User: The target is an outer membrane lipoprotein BamD-like domain-containing protein from unclassified Bacteroidota.

Target sequence: MKKITLYFLIFLVISMISCSEKNNSAGKEKLLQSINNMEKELFSDPNVSVTADVANKAVLLYSQFVNENPNDSLAAGFLFKSAEMFRAVNNGNNAIKYYQRIIDEYPASPKVPVSIFLMAFVYENTLMDMRKAKEFYQLYLTKYPDGEFAKDAAVLIENLGKSPEELIKSFEDSANTDKTV

Starting minibinder: DEASVIEILLAIIERLERAAGEESDAERIRKVLRYASKFSYFYRRSVDVPNNEEFEKLDKRLKRVALKIMFKVDD

In silico complex, binder last:
């Protein structure tokens, strides 16, 4: 009688865990499908505009995934896509917010170095905050002296506040010496 | 003149659209940032252009293709 009751309780717990995990897995798969469909629609027609409304709707889906699946390996990538959506529509403050979330919530993610670099770029080019731009380019150099953007960060620090013509010249000079073009 | 600037802006966009494929993530990001800076340079120099609607279409197209590239950075 005690053994039968214990097996019944264990079976109930296993069943509840399995049912909960199955529902979470199905919900996650449905949300991923909604995200994939939204991205397909967005990028299938070259005449579709990326507006603030489009960006906000996309970020709602990405944020839902991250909030419901914070430990999923895709979560940092969806925060990165959220930041990029806001950068694309010139919403620098929200772009910075989402890059910062990657740094704070996913410090081991390979997206962290590029997020620091792109925060500096947004401060420089969208928010026109040269002090913050220098701060984040320098942070990148300090943390990642051999990182893929280290040379770019050093050049961009040197070019802070330059006109668009001067900035384009600096990129062309760097590309010619670095063969990255 | 307006036609020449539009052709330059279109060429910038088309080059960025062709920059798909085998490049590293860092190279893709550099291209996005570089071509966006070139576009912004020529766009601002066209402040006297009478047809802002055409330049706005090109700007939207650039933003879209740049976003598409950045979304593929880790694929």
């Amino acid at each position: 009688m005690k053994k039968i009751t214990l097996y019944f309780l264990i079976f109930l717990v296993i069943s509840m865990i399995s049912c909960s995990e199955k529902n979470n897995s199905a919900g996650k798969e449905k949300l991923l499908q909604s995200i994939n469909n939204m991205e397909k629609e967005l990028f299938s027609d070259p005449n579709v505009s990326v507006t603030a409304d489009v960006a906000n709707k996309a970020v709602l889906l990405y944020s839902q995934f991250v909030n419901e699946n914070p430990n999923d390996s895709l979560a940092a990538g969806f925060l990165f896509k959220s930041a990029e959506m806001f950068r694309a529509v010139n919403n620098g403050n929200n772009a910075i917010k989402y890059y910062q979330r990657i740094i704070d919530e996913y410090p081991a993610s390979p997206k962290v170095p590029v997020s620091i670099f792109l925060m500096a770029f947004v401060y420089e080019n969208t928010l026109m905050d040269m002090r913050k731009a220098k701060e984040f380019y320098q942070l990148y150099l300090t943390k990642y002296p051999d990182g893929e953007f280290a040379k770019d960060a050093a050049v961009l620090i040197e070019n802070l506040g330059k006109s668009p013509e001067e900035l384009i010249k600096s990129f062309e000079d760097s590309a010619n010496t670095d063969k990255t073009v | 003149d307006e036609a020449s600037v539009i052709e330059i802006l279109l060429a910038i966009i088309e080059r960025l659209e062709r920059a798909a494929g085998e490049e590293s993530d860092a190279e893709r990001i550099r291209k996005v940032l570089r071509y966006a800076s070139k576009f912004s340079y020529f766009y601002r120099r066209s402040v006297d252009v009478p047809n802002n609607e055409e330049f706005e279409k090109l700007d939207k197209r650039l933003k879209r293709v740049a976003l598409k590239i950045m979304f593929k950075v880790d694929d």

Expert: Every structure and binding effect here is a computer prediction, not a measurement.

User: Round 1 swaps L to F at position 67 of the binder. What happens?

Expert: L67, on helix 3, sits among target F43, V50, E84, M85 and A88. Computed binding goes down sharply. The variant has no reliable placement, perhaps because this pocket cannot fit a rigid aromatic ring.

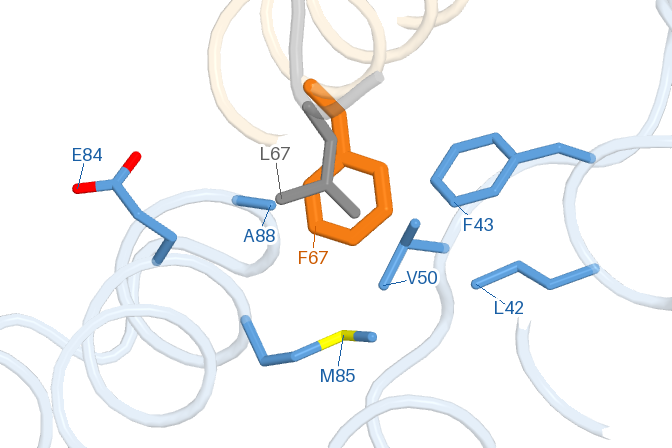
L to F at position 67, with the old side chain gray, the new one orange, and target residues including F43, V50 and M85 blue. Only one of the repeated predictions is pictured each time, with dashes for its possible hydrogen bonds; the text goes by what most predictions agree on, which may be fewer bonds.

User: What about K to W at position 63?

Expert: K63, on helix 3, rests against target A88. The calculation strongly disfavors the swap. No dependable complex emerges; tryptophan may be too bulky for a spot that suits a slender, flexible lysine.

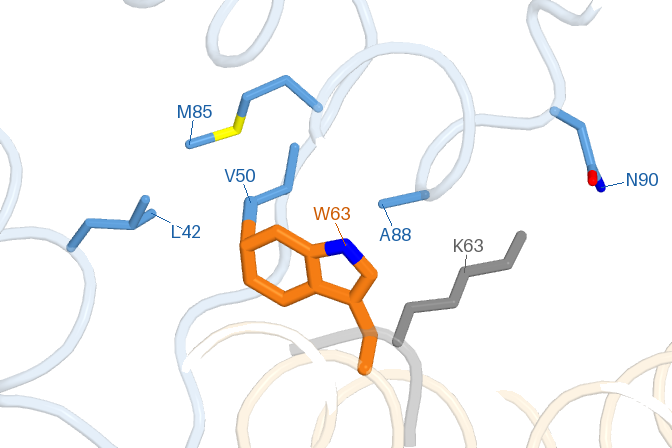
K to W at position 63, beside target A88 and N90.

User: Round 3 combines R to S at position 45, R to K at position 64 and V to I at position 73.

Expert: Binder R45 has no stable partner, and V73 grazes target K111. Binder R64 hydrogen-bonds to the target backbone at L42, F43 and D45 and leans on F43, P46 and V50. Predicted affinity is essentially unchanged, so the swaps are dropped. K64 bonds to the target backbone at L42, D45 and V48, and I73 meets target F80. Lysine seems able to stand in as a hydrogen-bond donor.

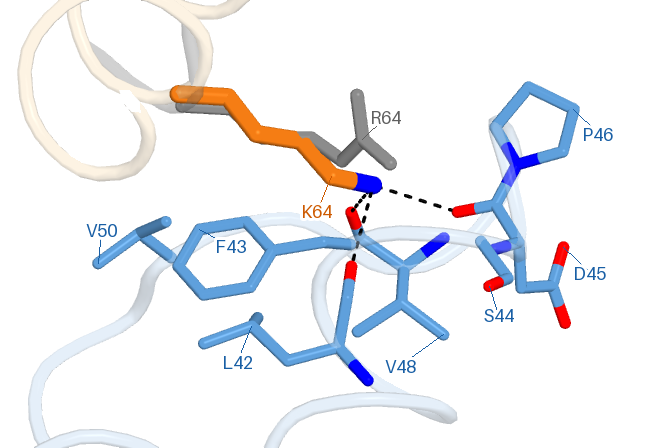
R to K at position 64, with target L42, F43, D45 and V48.

User: And L to R at position 33, Y to V at position 41 and K to I at position 68?

Expert: On helix 2, L33 touches target F117, L118 and F121, while Y41 touches target P164, E165 and I168. K68, on helix 3, lies against target F43. The set is predicted to be very harmful and yields no trustworthy pose. Burying arginine among hydrophobic residues is a plausible cause, though no swap is isolated.

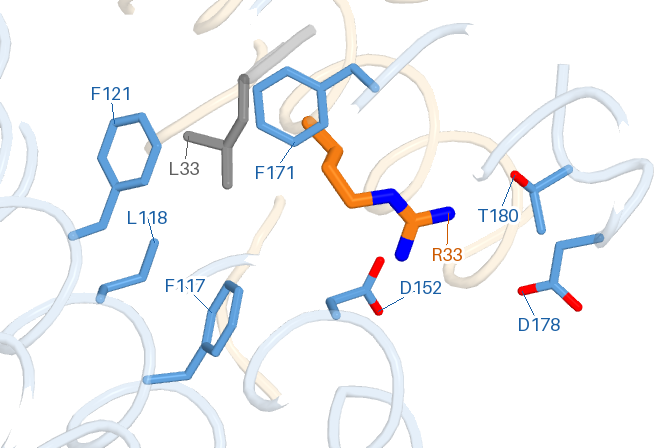
L to R at position 33, overlaid on the earlier pose, with target F117, L118 and F121.

User: Round 5 has R to E at position 64, L to M at position 67 and F to M at position 71.

Expert: Binder R64 and L67 make the contacts already described, and F71 nestles among target E39, F43, Y62, K81 and M85. Predicted affinity decreases greatly, leaving the binder's placement uncertain. Glutamate cannot donate arginine's hydrogen bonds, and flexible methionines may fit less snugly; any of these could contribute.

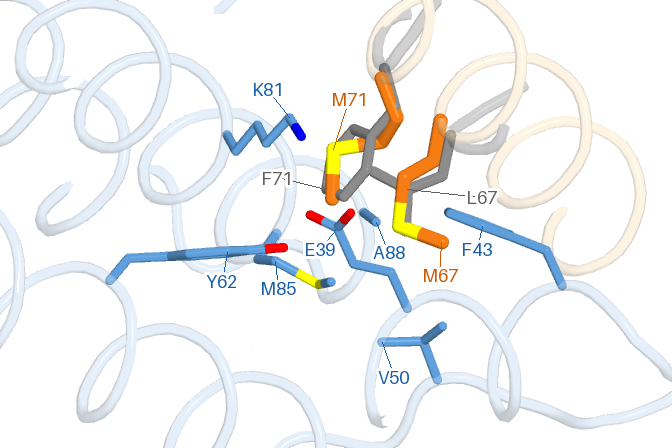
F to M at position 71 and L to M at position 67, with target F43, Y62 and M85.

User: How does L to V at position 33 do alone?

Expert: L33 lies on target F117, L118 and F121. Computed binding goes up, making this the best design so far. V33 keeps F117 and F121, and the binder shifts: its I29 reaches target V114, K38 reaches target F171, and Y41 reaches target L167, while some other contacts lapse. A smaller hydrophobic side chain may let helix 2 settle better.

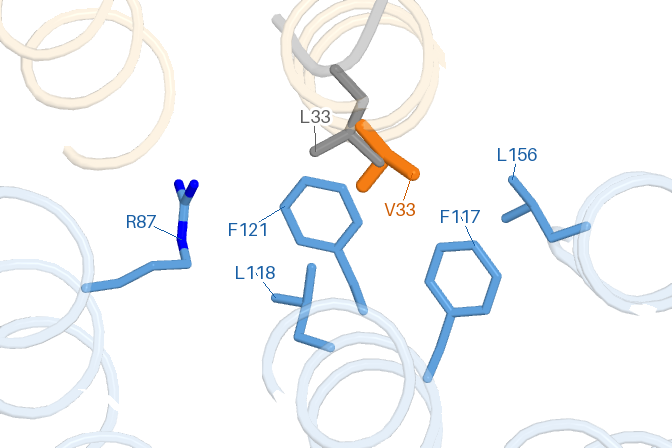
L to V at position 33, with target F117, L118 and F121.

User: Building on that, what about R to K at position 15?

Expert: R15, on helix 1, only brushes target D178. The swap is disfavored by the calculation. K15 has no lasting contact, and the contacts gained elsewhere do not explain the decline.

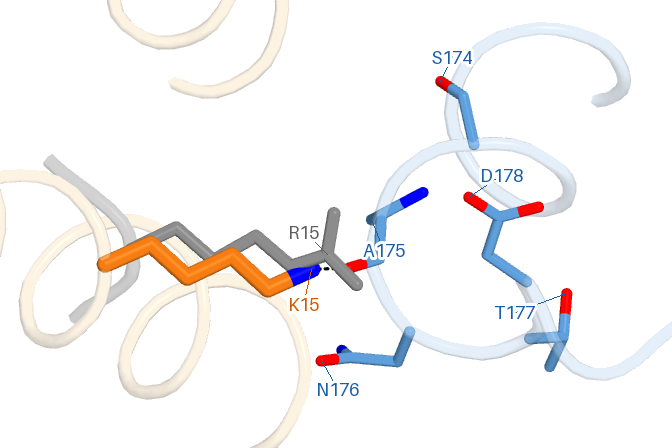
R to K at position 15, near target A175 and D178.

User: Round 8 tries I to T at position 8, I to K at position 29 and F to I at position 71.

Expert: Binder I8 has no regular target partner, I29 touches target V114 and F149, and F71 occupies the pocket by target F43. Together the swaps are predicted to be harmful. K29 lands near target K111, and I71 retains target E39, F43 and K81 but loses Y62 and M85. Charge repulsion and poorer packing may both matter.

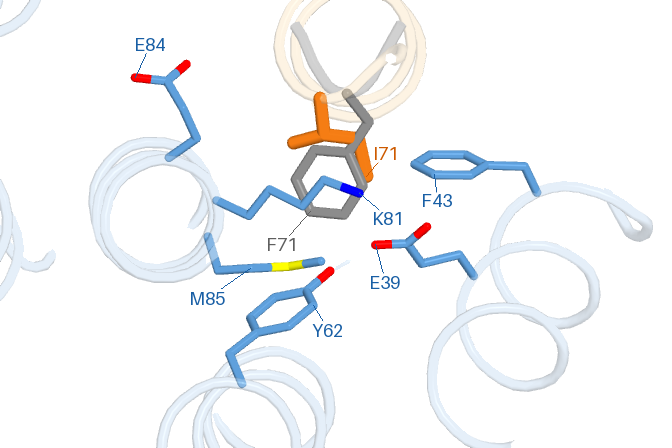
F to I at position 71, with target F43, Y62, K81 and M85.

User: What does D to N at position 75 do?

Expert: D75, at the binder's tail, makes no consistent target contact. Predicted affinity increases, and the swap joins the best design so far. N75 grazes target K81, binder S40 gains a hydrogen bond to target N125, and binder F71 leaves target Y62. Removing a charge may help, but the contacts offer no clear reason.

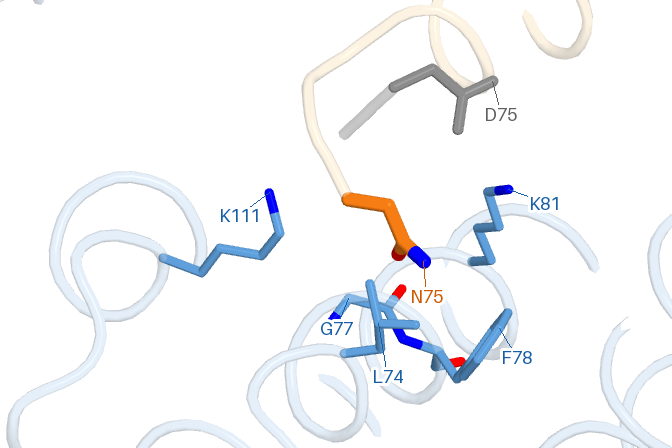
D to N at position 75, with the old binder overlaid on the new pose, near target K81 and K111.

User: And Y to Q at position 41?

Expert: Here Y41 hydrogen-bonds to the backbone of target P164 and lies against P164, L167, I168 and F171. Computed binding goes down steeply. Q41 leaves that patch and bonds to target E124, which probably cannot make up for the ring's broad hydrophobic contact.

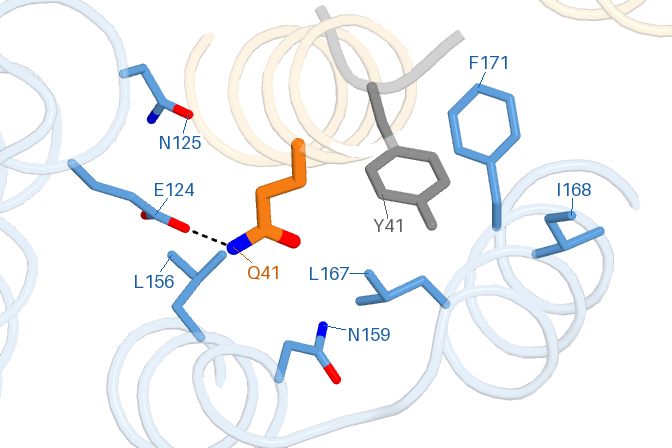
Y to Q at position 41, with target E124, L167, I168 and F171.

User: Round 11 swaps N to P at position 75.

Expert: N75 lightly touches target K81. The calculation disfavors this swap. P75 skims target P110 and K111, and binder S40 loses its bond to target N125. Proline's constrained backbone may redirect the tail, so being uncharged is apparently not enough.

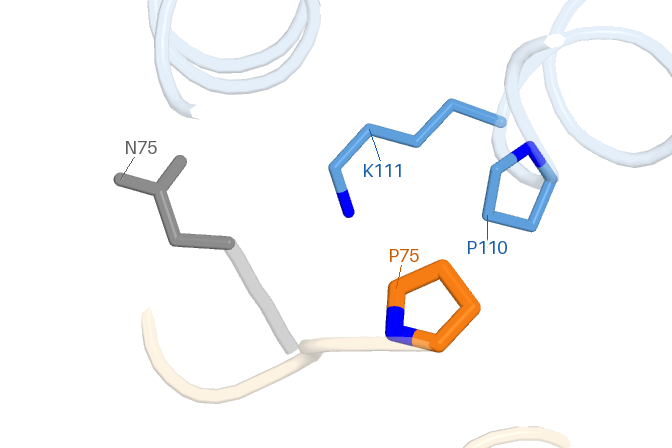
N to P at position 75, with the old binder overlaid on the new pose, near target P110 and K111.

User: What about K to Q at position 38, R to M at position 61 and F to L at position 71?

Expert: Binder K38 touches target F171, R61 has no stable partner, and F71 contacts target E39, F43, K81 and M85. The combination is predicted to be helpful, and all three swaps carry forward. Q38 keeps F171, M61 stays unengaged, and L71 keeps F43, K81 and M85. Binder F42 now meets target F171 too. That added packing may help, but no single swap can take the credit.

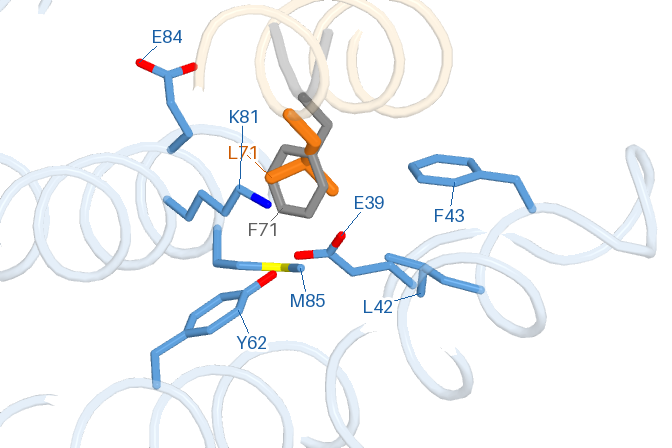
F to L at position 71, with target F43, K81 and M85.

User: How does Y to I at position 35 fare?

Expert: Y35, on helix 2, hydrogen-bonds to target D178. Predicted affinity decreases sharply. I35 holds no contact, and others rearrange, with binder Y41 losing its packing against target P164. The missing hydroxyl is a likely cause, since isoleucine's side chain cannot hydrogen-bond.

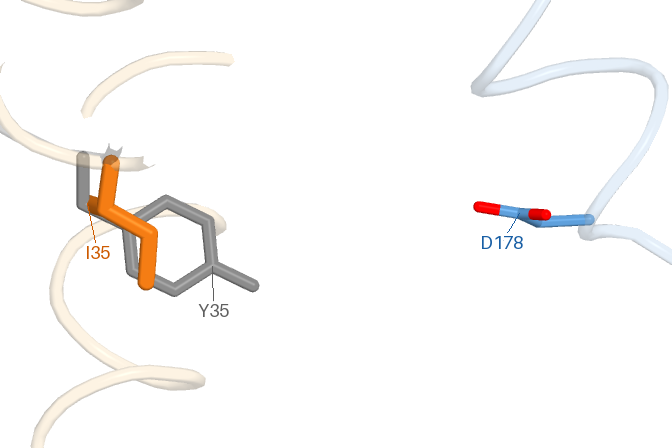
Y to I at position 35, with target D178.

User: Round 14 combines R to N at position 30, R to D at position 44 and L to M at position 67.

Expert: Binder R30 forms a salt bridge with target D152 and bonds to the backbone of target E148. Binder R44 rests on target M128, and L67 fills its pocket by target F43. The set is heavily disfavored by the calculation, and no convincing complex forms. Losing the salt bridge, reversing a charge or loosening the pocket's fit could each be responsible.

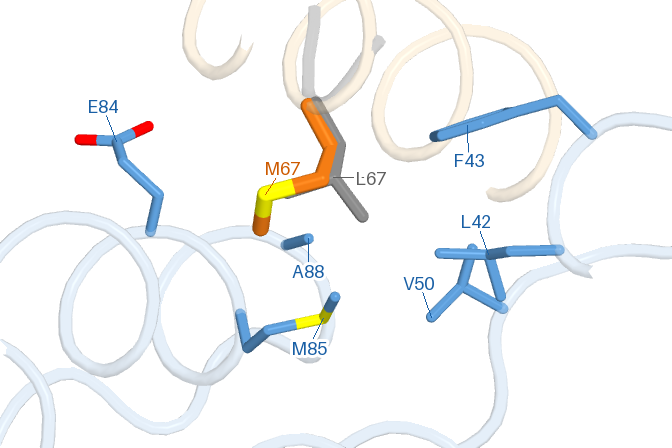
L to M at position 67, overlaid on the earlier pose, with target F43, V50 and M85.

User: And D to R at position 48?

Expert: D48 sits in a binder loop without engaging the target. The swap is predicted to be harmless, but brings no gain and is not kept. R48 finds no partner either, which probably explains why its charge matters little.

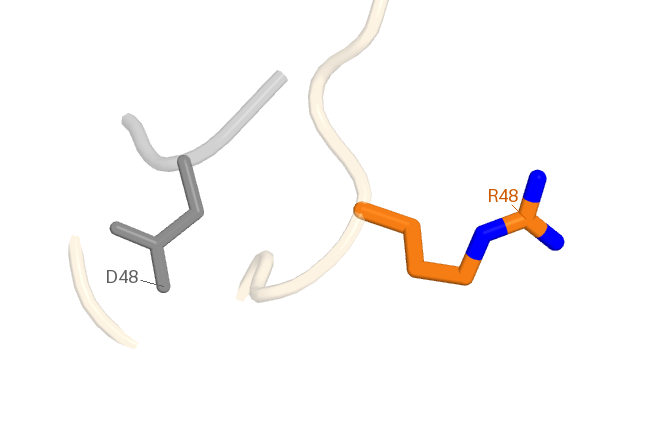
D to R at position 48, with the old binder overlaid on the new pose and no target residue close enough to draw.

User: Which design comes out best overall?

Expert: The round 12 design, with V33, Q38, M61, L71 and N75. Its computed binding is far above that of the start, and its interface is predicted with confidence.

Its sequence: DEASVIEILLAIIERLERAAGEESDAERIRKVVRYASQFSYFYRRSVDVPNNEEFEKLDKMLKRVALKIMLKVDN

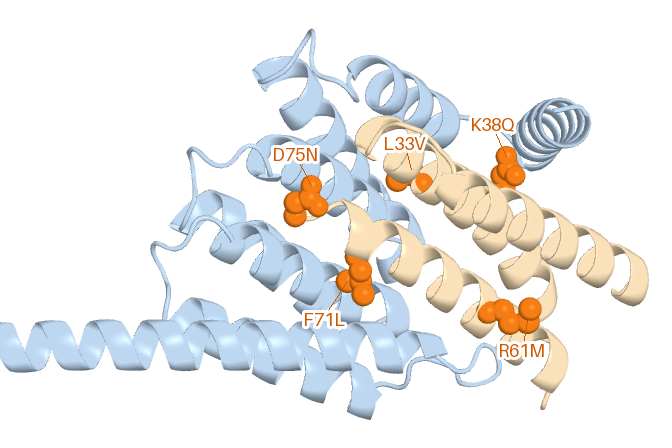
The final complex, with the target pale blue, the binder pale orange and side chains that differ from the start as orange spheres.

User: What does this target want from a binder?

Expert: The predictions favor an interface carried by binder helices 2 and 3. On helix 2, they favor a small hydrophobic V33 against target F117 and F121, a hydrogen-bonding Y35 facing target D178, and an aromatic Y41 across target P164, L167, I168 and F171. Hydrophobic I29 by target F149 and positive R30 by target D152 also look useful, though they change only in combinations.

On helix 3, they favor a positive hydrogen-bond donor at 64 for the target backbone around D45, leucine at 67, and a hydrophobic residue such as leucine at 71, these last two against target F43 and M85. At the tail, asparagine is preferred at 75 over aspartate or proline.

They argue against bulky aromatics at 63 and 67, replacing the tyrosines at 35 and 41, and lysine at 15. With less certainty, since these swaps come in groups, they also disfavor positive charge at 29 or 33, negative charge at 44 or 64, and methionine at 67.